Fitting a minibinder to a charged face of a Flavobacterium protein

Charged side chains are comfortable in water, so a binder that covers them has to offer something in return. That is the problem at this site on an ABC-three component system protein from Flavobacterium, where lysines, glutamates and an arginine lie among tyrosine, leucine and threonine side chains. A partner has to accommodate the charges while fitting against the less polar surface between them.

The target sequence, which may be one domain of the protein, is: METGHSLKDVNAGNDIVFGDKKTVENHIHQTNKSRLSSLFEKLNSEFDNKEEIIGLIDDLQRYTVQRDVIGLEQKLLEGNRKDLIDDAIWLKEEYYKKLTKYQLYQSAQKIQAHLLASILERFRNKIYPLIISEADDITVSSAISEEIVRPLVSLIEQEGLEDNILGFSATDIEGMIYYLTGRCHIKWT

The starting design, a helical minibinder of 63 residues, is: MTLSQLAMIAYDLESEEDRQEFLDRVREVLERAEREGLSDDEVIDLAFEVLREIREKSKRKNQ

This is the structural model for those sequences.
């Protein structure tokens, strides 16, 4: 059709208009929904229907298993960040409680695995170079806020439902950083 | 909540002895929860209290 002829050429713009065009556009919009947004919708359904699971999916289990390494407090001491220790212990524990509670829902496990993986990638590529180049504490803390905490809070607000049961906030993202530190996925030296 | 679901909390403990003590004490928390109708949030809070107590005991023993 080009017309056709082509018709349409008319111009009415290359938009040969039939219901098929609207249908195609609608299908395209419907299929472009992000995976994270879909997981938040599934989580609400799982919660409402009490669709609980037992056990951790592989993608989350890699962040929860025992590692033979020093714990969170000692890692921060060795990184010369004694100033962070008290808050980090509290923030890690509060996140760990959410991880424990929401393991009941498969979509919540997948959301957390996604966020933990994103935190690791961002820390390795944006934060760790500052640490090994001996940037001052203010520079490192500012980079964590700008490259990890704020973007991930924004992502959750954009992709999540207003009343999603996870309720992750900036302090939960910070807790994930310290959880990963204690599990030796994140280094401060 | 089940013992299996709470067992992941024990990964914060370094020794197998402490992890086993955690599991034994959390089993008691679950028995109490059944008797008293405790919510999942209350059970999780109690399990983390057990974790903290075991860690504090380990600190004293190593000092």
């Amino acid at each position: 059709m080009e017309t056709g002829h082509s018709l349409k050429d008319v111009n009415a713009g290359n938009d040969i208009v039939f219901g098929d065009k609207k249908t195609v556009e609608n299908h395209i919009h419907q299929t472009n929904k992000s995976r994270l947004s879909s997981l938040f919708e599934k989580l609400n359904s799982e919660f409402d229907n009490k669709e609980e699971i037992i056990g951790l999916i592989d993608d989350l289990q890699r962040y929860t298993v025992q590692r033979d390494v020093i714990g969170l407090e000692q890692k921060l001491l060795e990184g010369n960040r004694k100033d962070l220790i008290d808050d980090a212990i509290w923030l890690k524990e509060e996140y760990y409680k959410k991880l424990t509670k929401y393991q009941l829902y498969q979509s919540a496990q997948k959301i957390q695995a996604h966020l933990l993986a994103s935190i690791l990638e961002r820390f390795r590529n944006k934060i760790y170079p500052l640490i090994i180049s001996e940037a001052d504490d203010i520079t490192v803390s500012s980079a964590i806020s700008e490259e990890i905490v704020r973007p991930l809070v924004s992502l959750i607000e954009q992709e999540g439902l207003e009343d999603n049961i996870l309720g992750f906030s900036a302090t939960d993202i910070e807790g994930m950083i310290y959880y990963l530190t204690g599990r030796c996925h994140i280094k401060w030296t | 909540m089940t013992l299996s679901q709470l067992a992941m909390i024990a990964y914060d403990l370094e020794s197998e002895e402490d992890r086993q003590e955690f599991l034994d004490r959390v089993r008691e928390v679950l028995e109490r929860a059944e008797r008293e109708g405790l919510s999942d949030d209350e059970v999780i809070d109690l399990a983390f209290e057990v974790l903290r107590e075991i860690r504090e005991k380990s600190k004293r023993k190593n000092q």

The binder meets the target mainly through its first and third helices. Every structure and binding outcome here is predicted by computer, and none has been measured. Each variant is built on the running best and compared with it, beginning with the starting design.

1. M8L and D12V alter the binder's first helix. Met8 rests against the target's Thr64, Leu99 and Thr100 and hydrogen-bonds through its backbone to Tyr96, while Asp12 touches Tyr96 and forms salt bridges with Lys92 and Arg183. The pair is expected to reduce affinity sharply. Leu8 keeps the methionine's contacts, but Val12 retains only the one with Tyr96. Leaving the target's positive charges without their partner is the likely cost, though this variant does not separate the replacements.

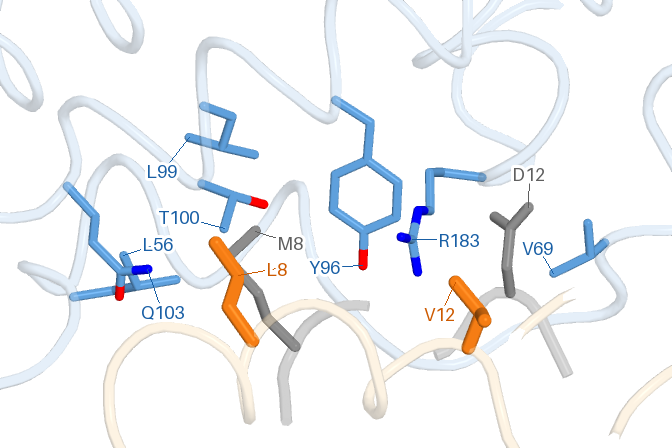
M8L and D12V near target residues Tyr96, Leu99, Thr100 and Arg183, with old side chains in gray, new ones in orange and the target's residues in blue. The close-ups each come from a single predicted structure, whose polar contacts are dashed; the text follows the consensus of the predictions, so the two can differ.

2. M1G and R19N change the binder's fringe. Met1, at the start of the chain, only grazes the target's Thr100 and Gln103, and Arg19, in the second helix, brushes Gln66. A large reduction in affinity is expected. Neither new residue holds a lasting contact, and the binder settles in a different position. The loss of such faint contacts does little to explain the result.

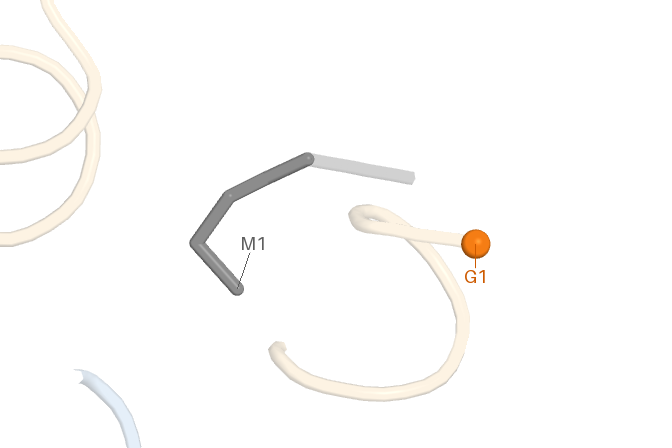
M1G, with the old binder laid onto the new pose and no target residue close enough to be drawn.

3. L13F enlarges a binder loop residue that just reaches the target's Gln66. It comes with F48E in the third helix, where Phe48 lies against the target's Glu93, Tyr96 and Lys97. Together they are expected to reduce affinity greatly, and the binder can no longer be placed with confidence. A glutamate would give up the ring's broad surface and bring negative charge near Glu93, a plausible cause, although Phe13 may contribute.

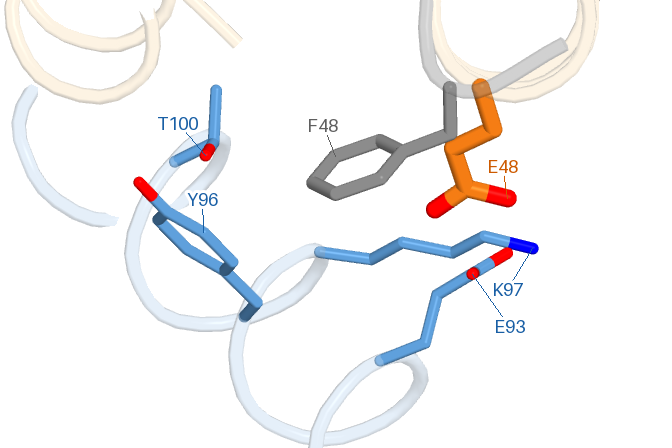
F48E beside target residues Glu93, Tyr96 and Lys97, with the variant laid onto the earlier design's pose.

4. L6S and I44H swap aliphatic side chains for polar ones. The binder's Leu6, in the first helix, skims the target's Thr100, while Ile44, in the third, sits against Lys97, Thr100 and Lys101. Expected affinity is much reduced. Ser6 makes no regular contact, whereas His44 hydrogen-bonds to Thr100 and the backbone of Lys97 and still touches Lys101. New hydrogen bonds need not repay the cost of taking polar groups out of water, and losing Leu6 might also loosen the binder's fold.

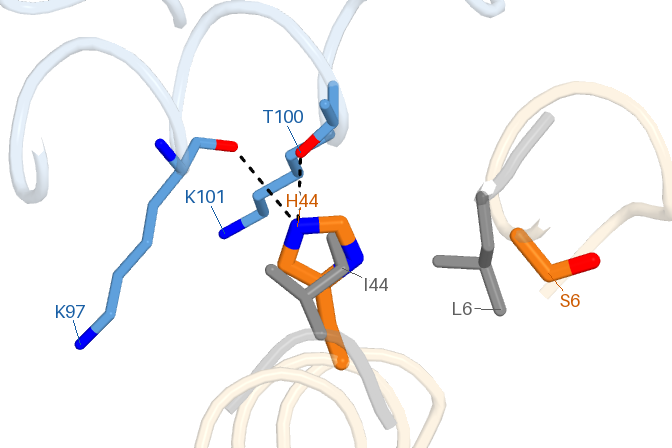
I44H and L6S, shown with target residues Lys97, Thr100 and Lys101.

5. E14Y puts a ring in the loop after the binder's first helix, where Glu14 makes glancing contact with the target's Val69 and Gly71. The replacement is expected to reduce affinity. Tyr14 nevertheless leans on Val69 and Ile70 and hydrogen-bonds to the backbone of Gly71. This fuller contact does not account for the outcome.

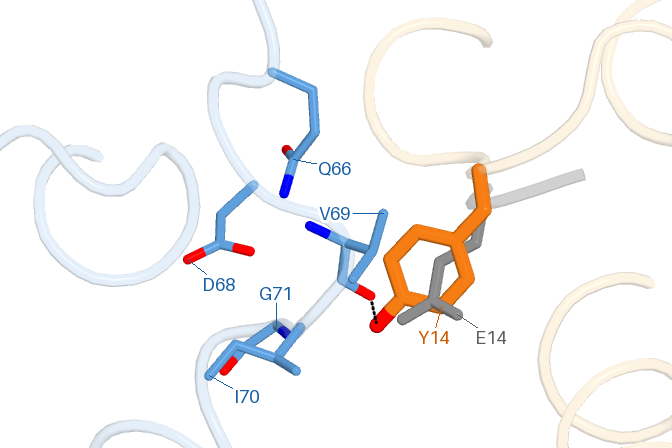
E14Y next to target residues Val69, Ile70 and Gly71.

6. M1L is paired with F48E. The binder's Met1 lightly touches the target's Thr100 and Gln103, and Phe48 covers parts of Glu93, Tyr96 and Lys97. The expectation is a steep reduction in affinity, with no reliable model of the complex. The same thing happens in variant 3 with a different companion replacement, which points to F48E as the probable cause.

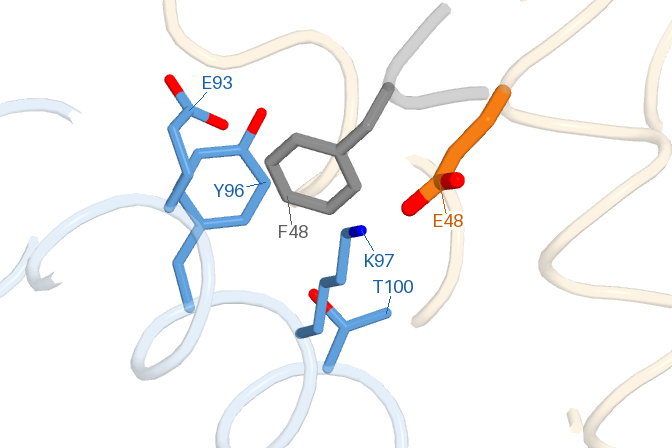
F48E among target residues Glu93, Tyr96, Lys97 and Thr100.

7. Q5V and Y11D both lie in the binder's first helix. Gln5 touches the target's Gln103 and hydrogen-bonds to it through the backbone, while Tyr11 rests on Thr64 and Gln66 and makes a backbone hydrogen bond to Arg183. This combination is expected to enhance affinity, and it becomes the running best. The backbone bonds survive, Val5 adds contact with Leu104, and Asp11 gives up the ring's contacts. Nearby, the binder's Met8 now reaches Leu56 and Gln103. Valine may suit the nonpolar Leu104 and aspartate the positive surroundings of Arg183, but neither can take the credit alone.

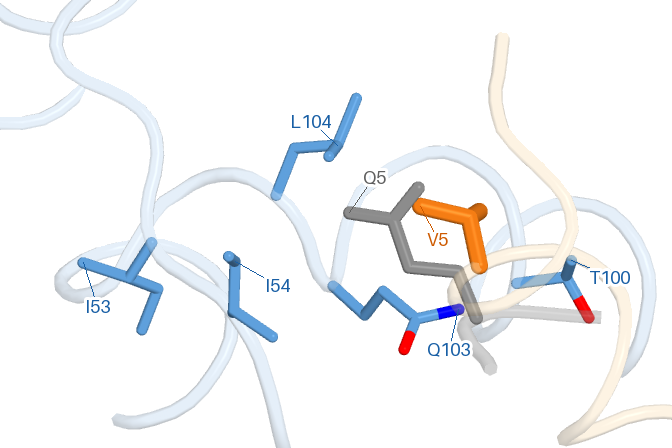
Q5V beside target residues Thr100, Gln103 and Leu104.

8. S4F and I44Q are made on this new background. The binder's Ser4, in the first helix, has no regular partner on the target, and Ile44 lies along Lys97 and Lys101. Affinity is expected to be greatly reduced, and the prediction yields no dependable binding position. Glutamine may be a poor match for the hydrocarbon stems of those lysines, or the bulky Phe4 may get in the way.

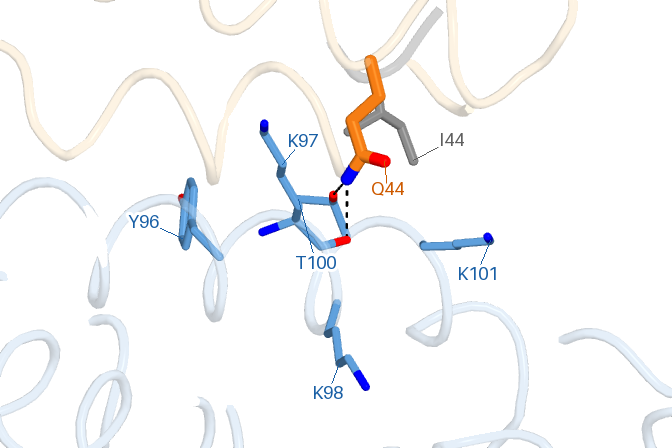
I44Q with target residues Lys97, Thr100 and Lys101.

9. I9L and I44V keep both binder positions hydrophobic. Ile9, in the first helix, touches the target's Thr100 and hydrogen-bonds through its backbone to Tyr96, while Ile44 contacts Lys97 and Lys101. The expected effect is a large reduction in affinity. Leu9 sits against Tyr96 and Thr100, and Val44 still meets the lysines. However, the backbone bonds from binder positions 8, 9 and 11 vanish, as does a salt bridge from the binder's Lys59 to the target's Glu73. Small changes of shape seem enough to disturb the seating of the first helix.

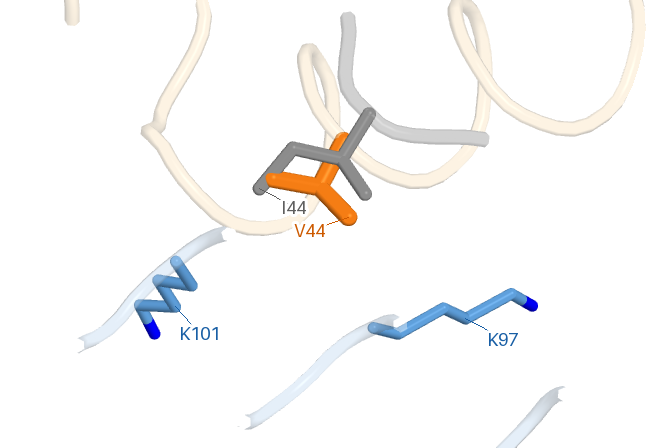
I44V alongside target residues Lys97 and Lys101.

10. M8S shortens one binder side chain and D11E lengthens another. Met8 touches the target's Leu56, Leu99, Thr100 and Gln103, with a backbone bond to Tyr96, and Asp11 has its backbone bond to Arg183. Reduced affinity is expected. Ser8 makes only a hydrogen bond to Gln103, and Glu11 has no lasting contact. The binder also loses the backbone bonds of Val5 and Ile9 and the salt bridge from Asp12 to Lys92. Serine may be too small and polar to anchor the helix, though the longer acid could share the blame.

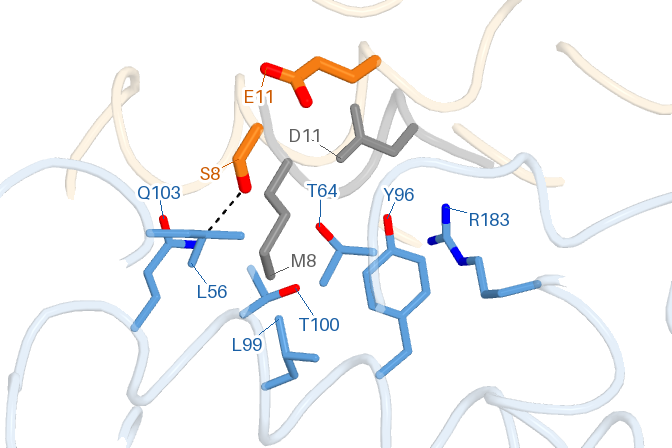
M8S and D11E near target residues Leu56, Tyr96, Leu99, Gln103 and Arg183.

11. F48I exchanges the binder's ring against the target's Glu93, Tyr96 and Lys97 for a branched chain. On its own, this is expected to reduce affinity substantially. Ile48 keeps Tyr96 and Lys97 but misses Glu93, and the binder moves, taking its Val5 from Leu104 toward Leu56 and Leu99. Hydrophobicity alone appears insufficient here, and the ring's size and flat shape probably matter.

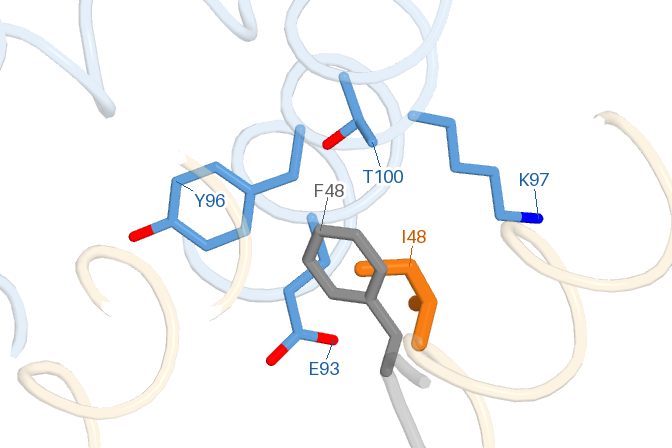
F48I against target residues Glu93, Tyr96 and Lys97.

12. D11N removes the charge from the binder's Asp11, whose backbone bonds to the target's Arg183, while preserving its size. Expected affinity is sharply reduced, and no convincing bound arrangement emerges. Since the shapes are so alike, attraction between the aspartate and the arginine may matter even without a direct salt bridge.

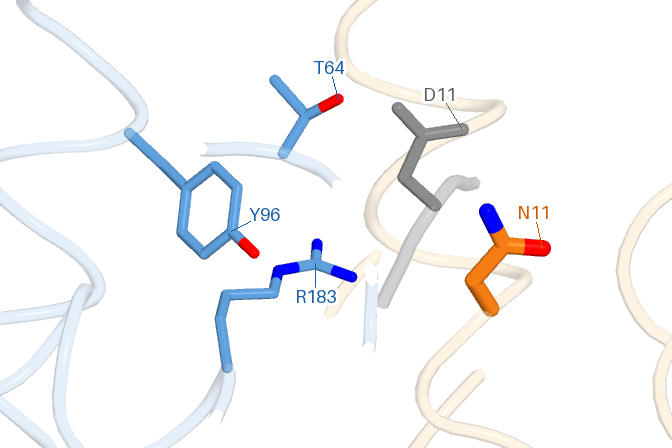
D11N with target residues Thr64, Tyr96 and Arg183.

13. D12Y replaces the binder's aspartate that bridges the target's Lys92 and Arg183 and touches Tyr96. A major reduction in affinity is expected, with the binder's position left uncertain. Tyrosine is both neutral and much larger. Taken with D12V in variant 1, this suggests that the spot needs a negative charge.

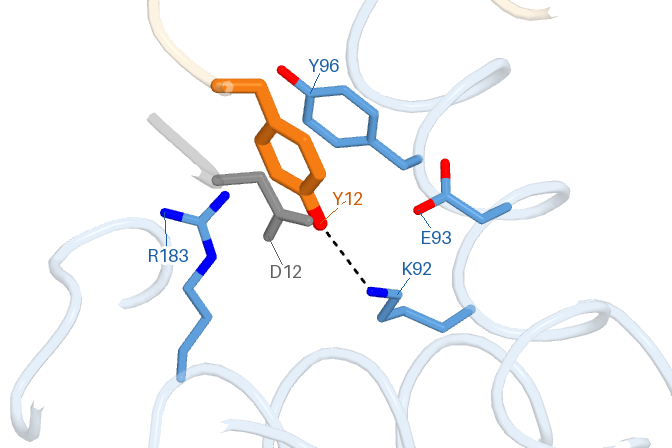
D12Y among target residues Lys92, Tyr96 and Arg183.

14. M8L is now made alone. The binder's Met8 contacts the target's Leu56, Leu99, Thr100 and Gln103 and bonds through its backbone to Tyr96. Leucine is expected to enhance affinity, so this variant becomes the running best. Leu8 keeps just the Leu99 contact and the backbone bond, so the contacts do not explain the gain, though a less flexible side chain may cost less to hold in place. The result also points to D12V as the problem in variant 1, albeit on a different background.

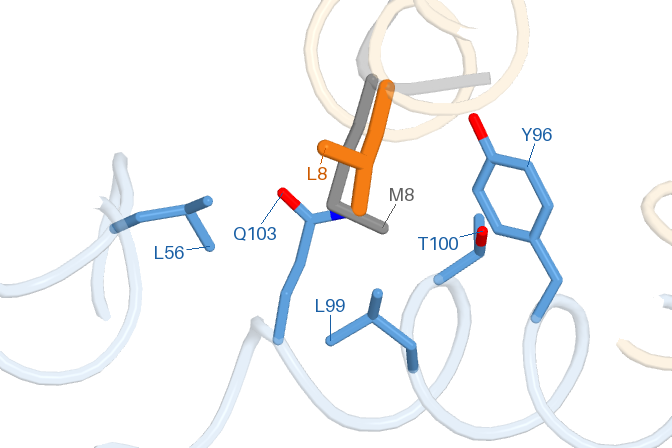
M8L beside target residues Leu56, Tyr96, Leu99, Thr100 and Gln103.

15. D11S puts a small hydroxyl side chain where the binder's Asp11 makes its backbone bond to the target's Arg183. This is expected to reduce affinity. Ser11 hydrogen-bonds to Tyr96 and Arg183, which may partly offset the missing charge and could explain why the penalty is smaller than with asparagine.

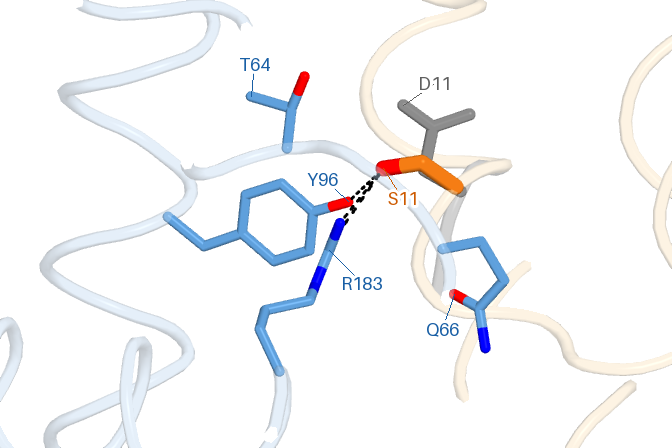
D11S near target residues Tyr96 and Arg183.

16. L8V trims the binder's Leu8, which touches the target's Leu99 and has a backbone bond to Tyr96. Affinity is expected to stay about the same, and leucine is retained. Val8 preserves the backbone bond and rests on Thr100 instead, and the binder's Ile44 also gains contact with Thr100. This spot seems to accept either compact hydrophobic shape.

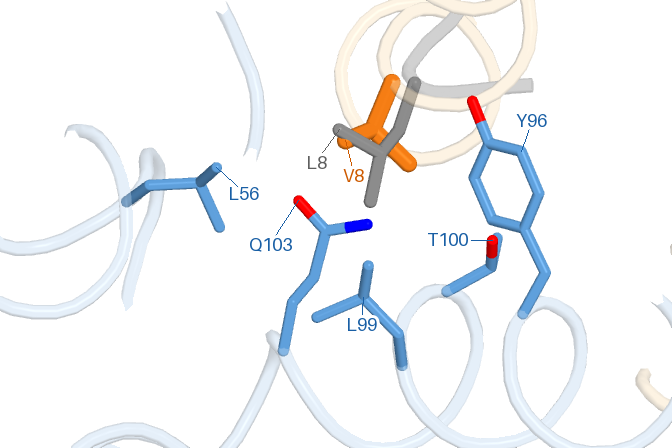
L8V with target residues Tyr96, Leu99 and Thr100.

The best design overall is variant 14, which carries Q5V, M8L and Y11D. Its interface is modelled with confidence, and its predicted affinity is far higher than that of the starting design.

Its sequence is: MTLSVLALIADDLESEEDRQEFLDRVREVLERAEREGLSDDEVIDLAFEVLREIREKSKRKNQ

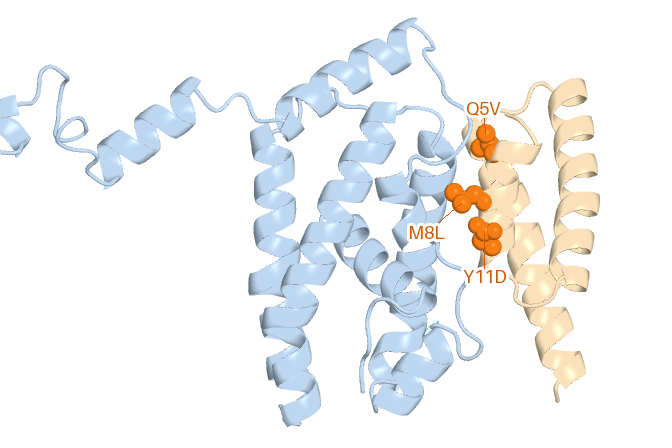
The whole final complex, with the target in pale blue, the binder in pale orange and the side chains that differ from the start as orange spheres.

The predictions favor a binder whose first helix combines compact hydrophobic side chains with short acids. Leucine or valine suits binder position 8, near the target's Leu99 and Thr100, while Val5 meets Leu104 and Ile9 meets Thr100. Aspartate is favored at position 11 near Arg183 and at position 12 between Lys92 and Arg183. Backbone hydrogen bonds to the target's Tyr96, Gln103 and Arg183 accompany this fit.

On the third helix, the predictions favor keeping Phe48 against the target's Glu93, Tyr96 and Lys97. Ile44 along the lysines also looks worth keeping, though it is only ever changed alongside another residue. The binder's Asp41, Asp45, Arg52 and Lys59 pair with the target's Lys101, Lys97, Glu93 and Glu73 respectively, but their importance is untested. The modelled results argue against neutralizing Asp11 or Asp12, removing the ring at position 48, putting tyrosine at position 14, or assuming that extra contacts will improve a design.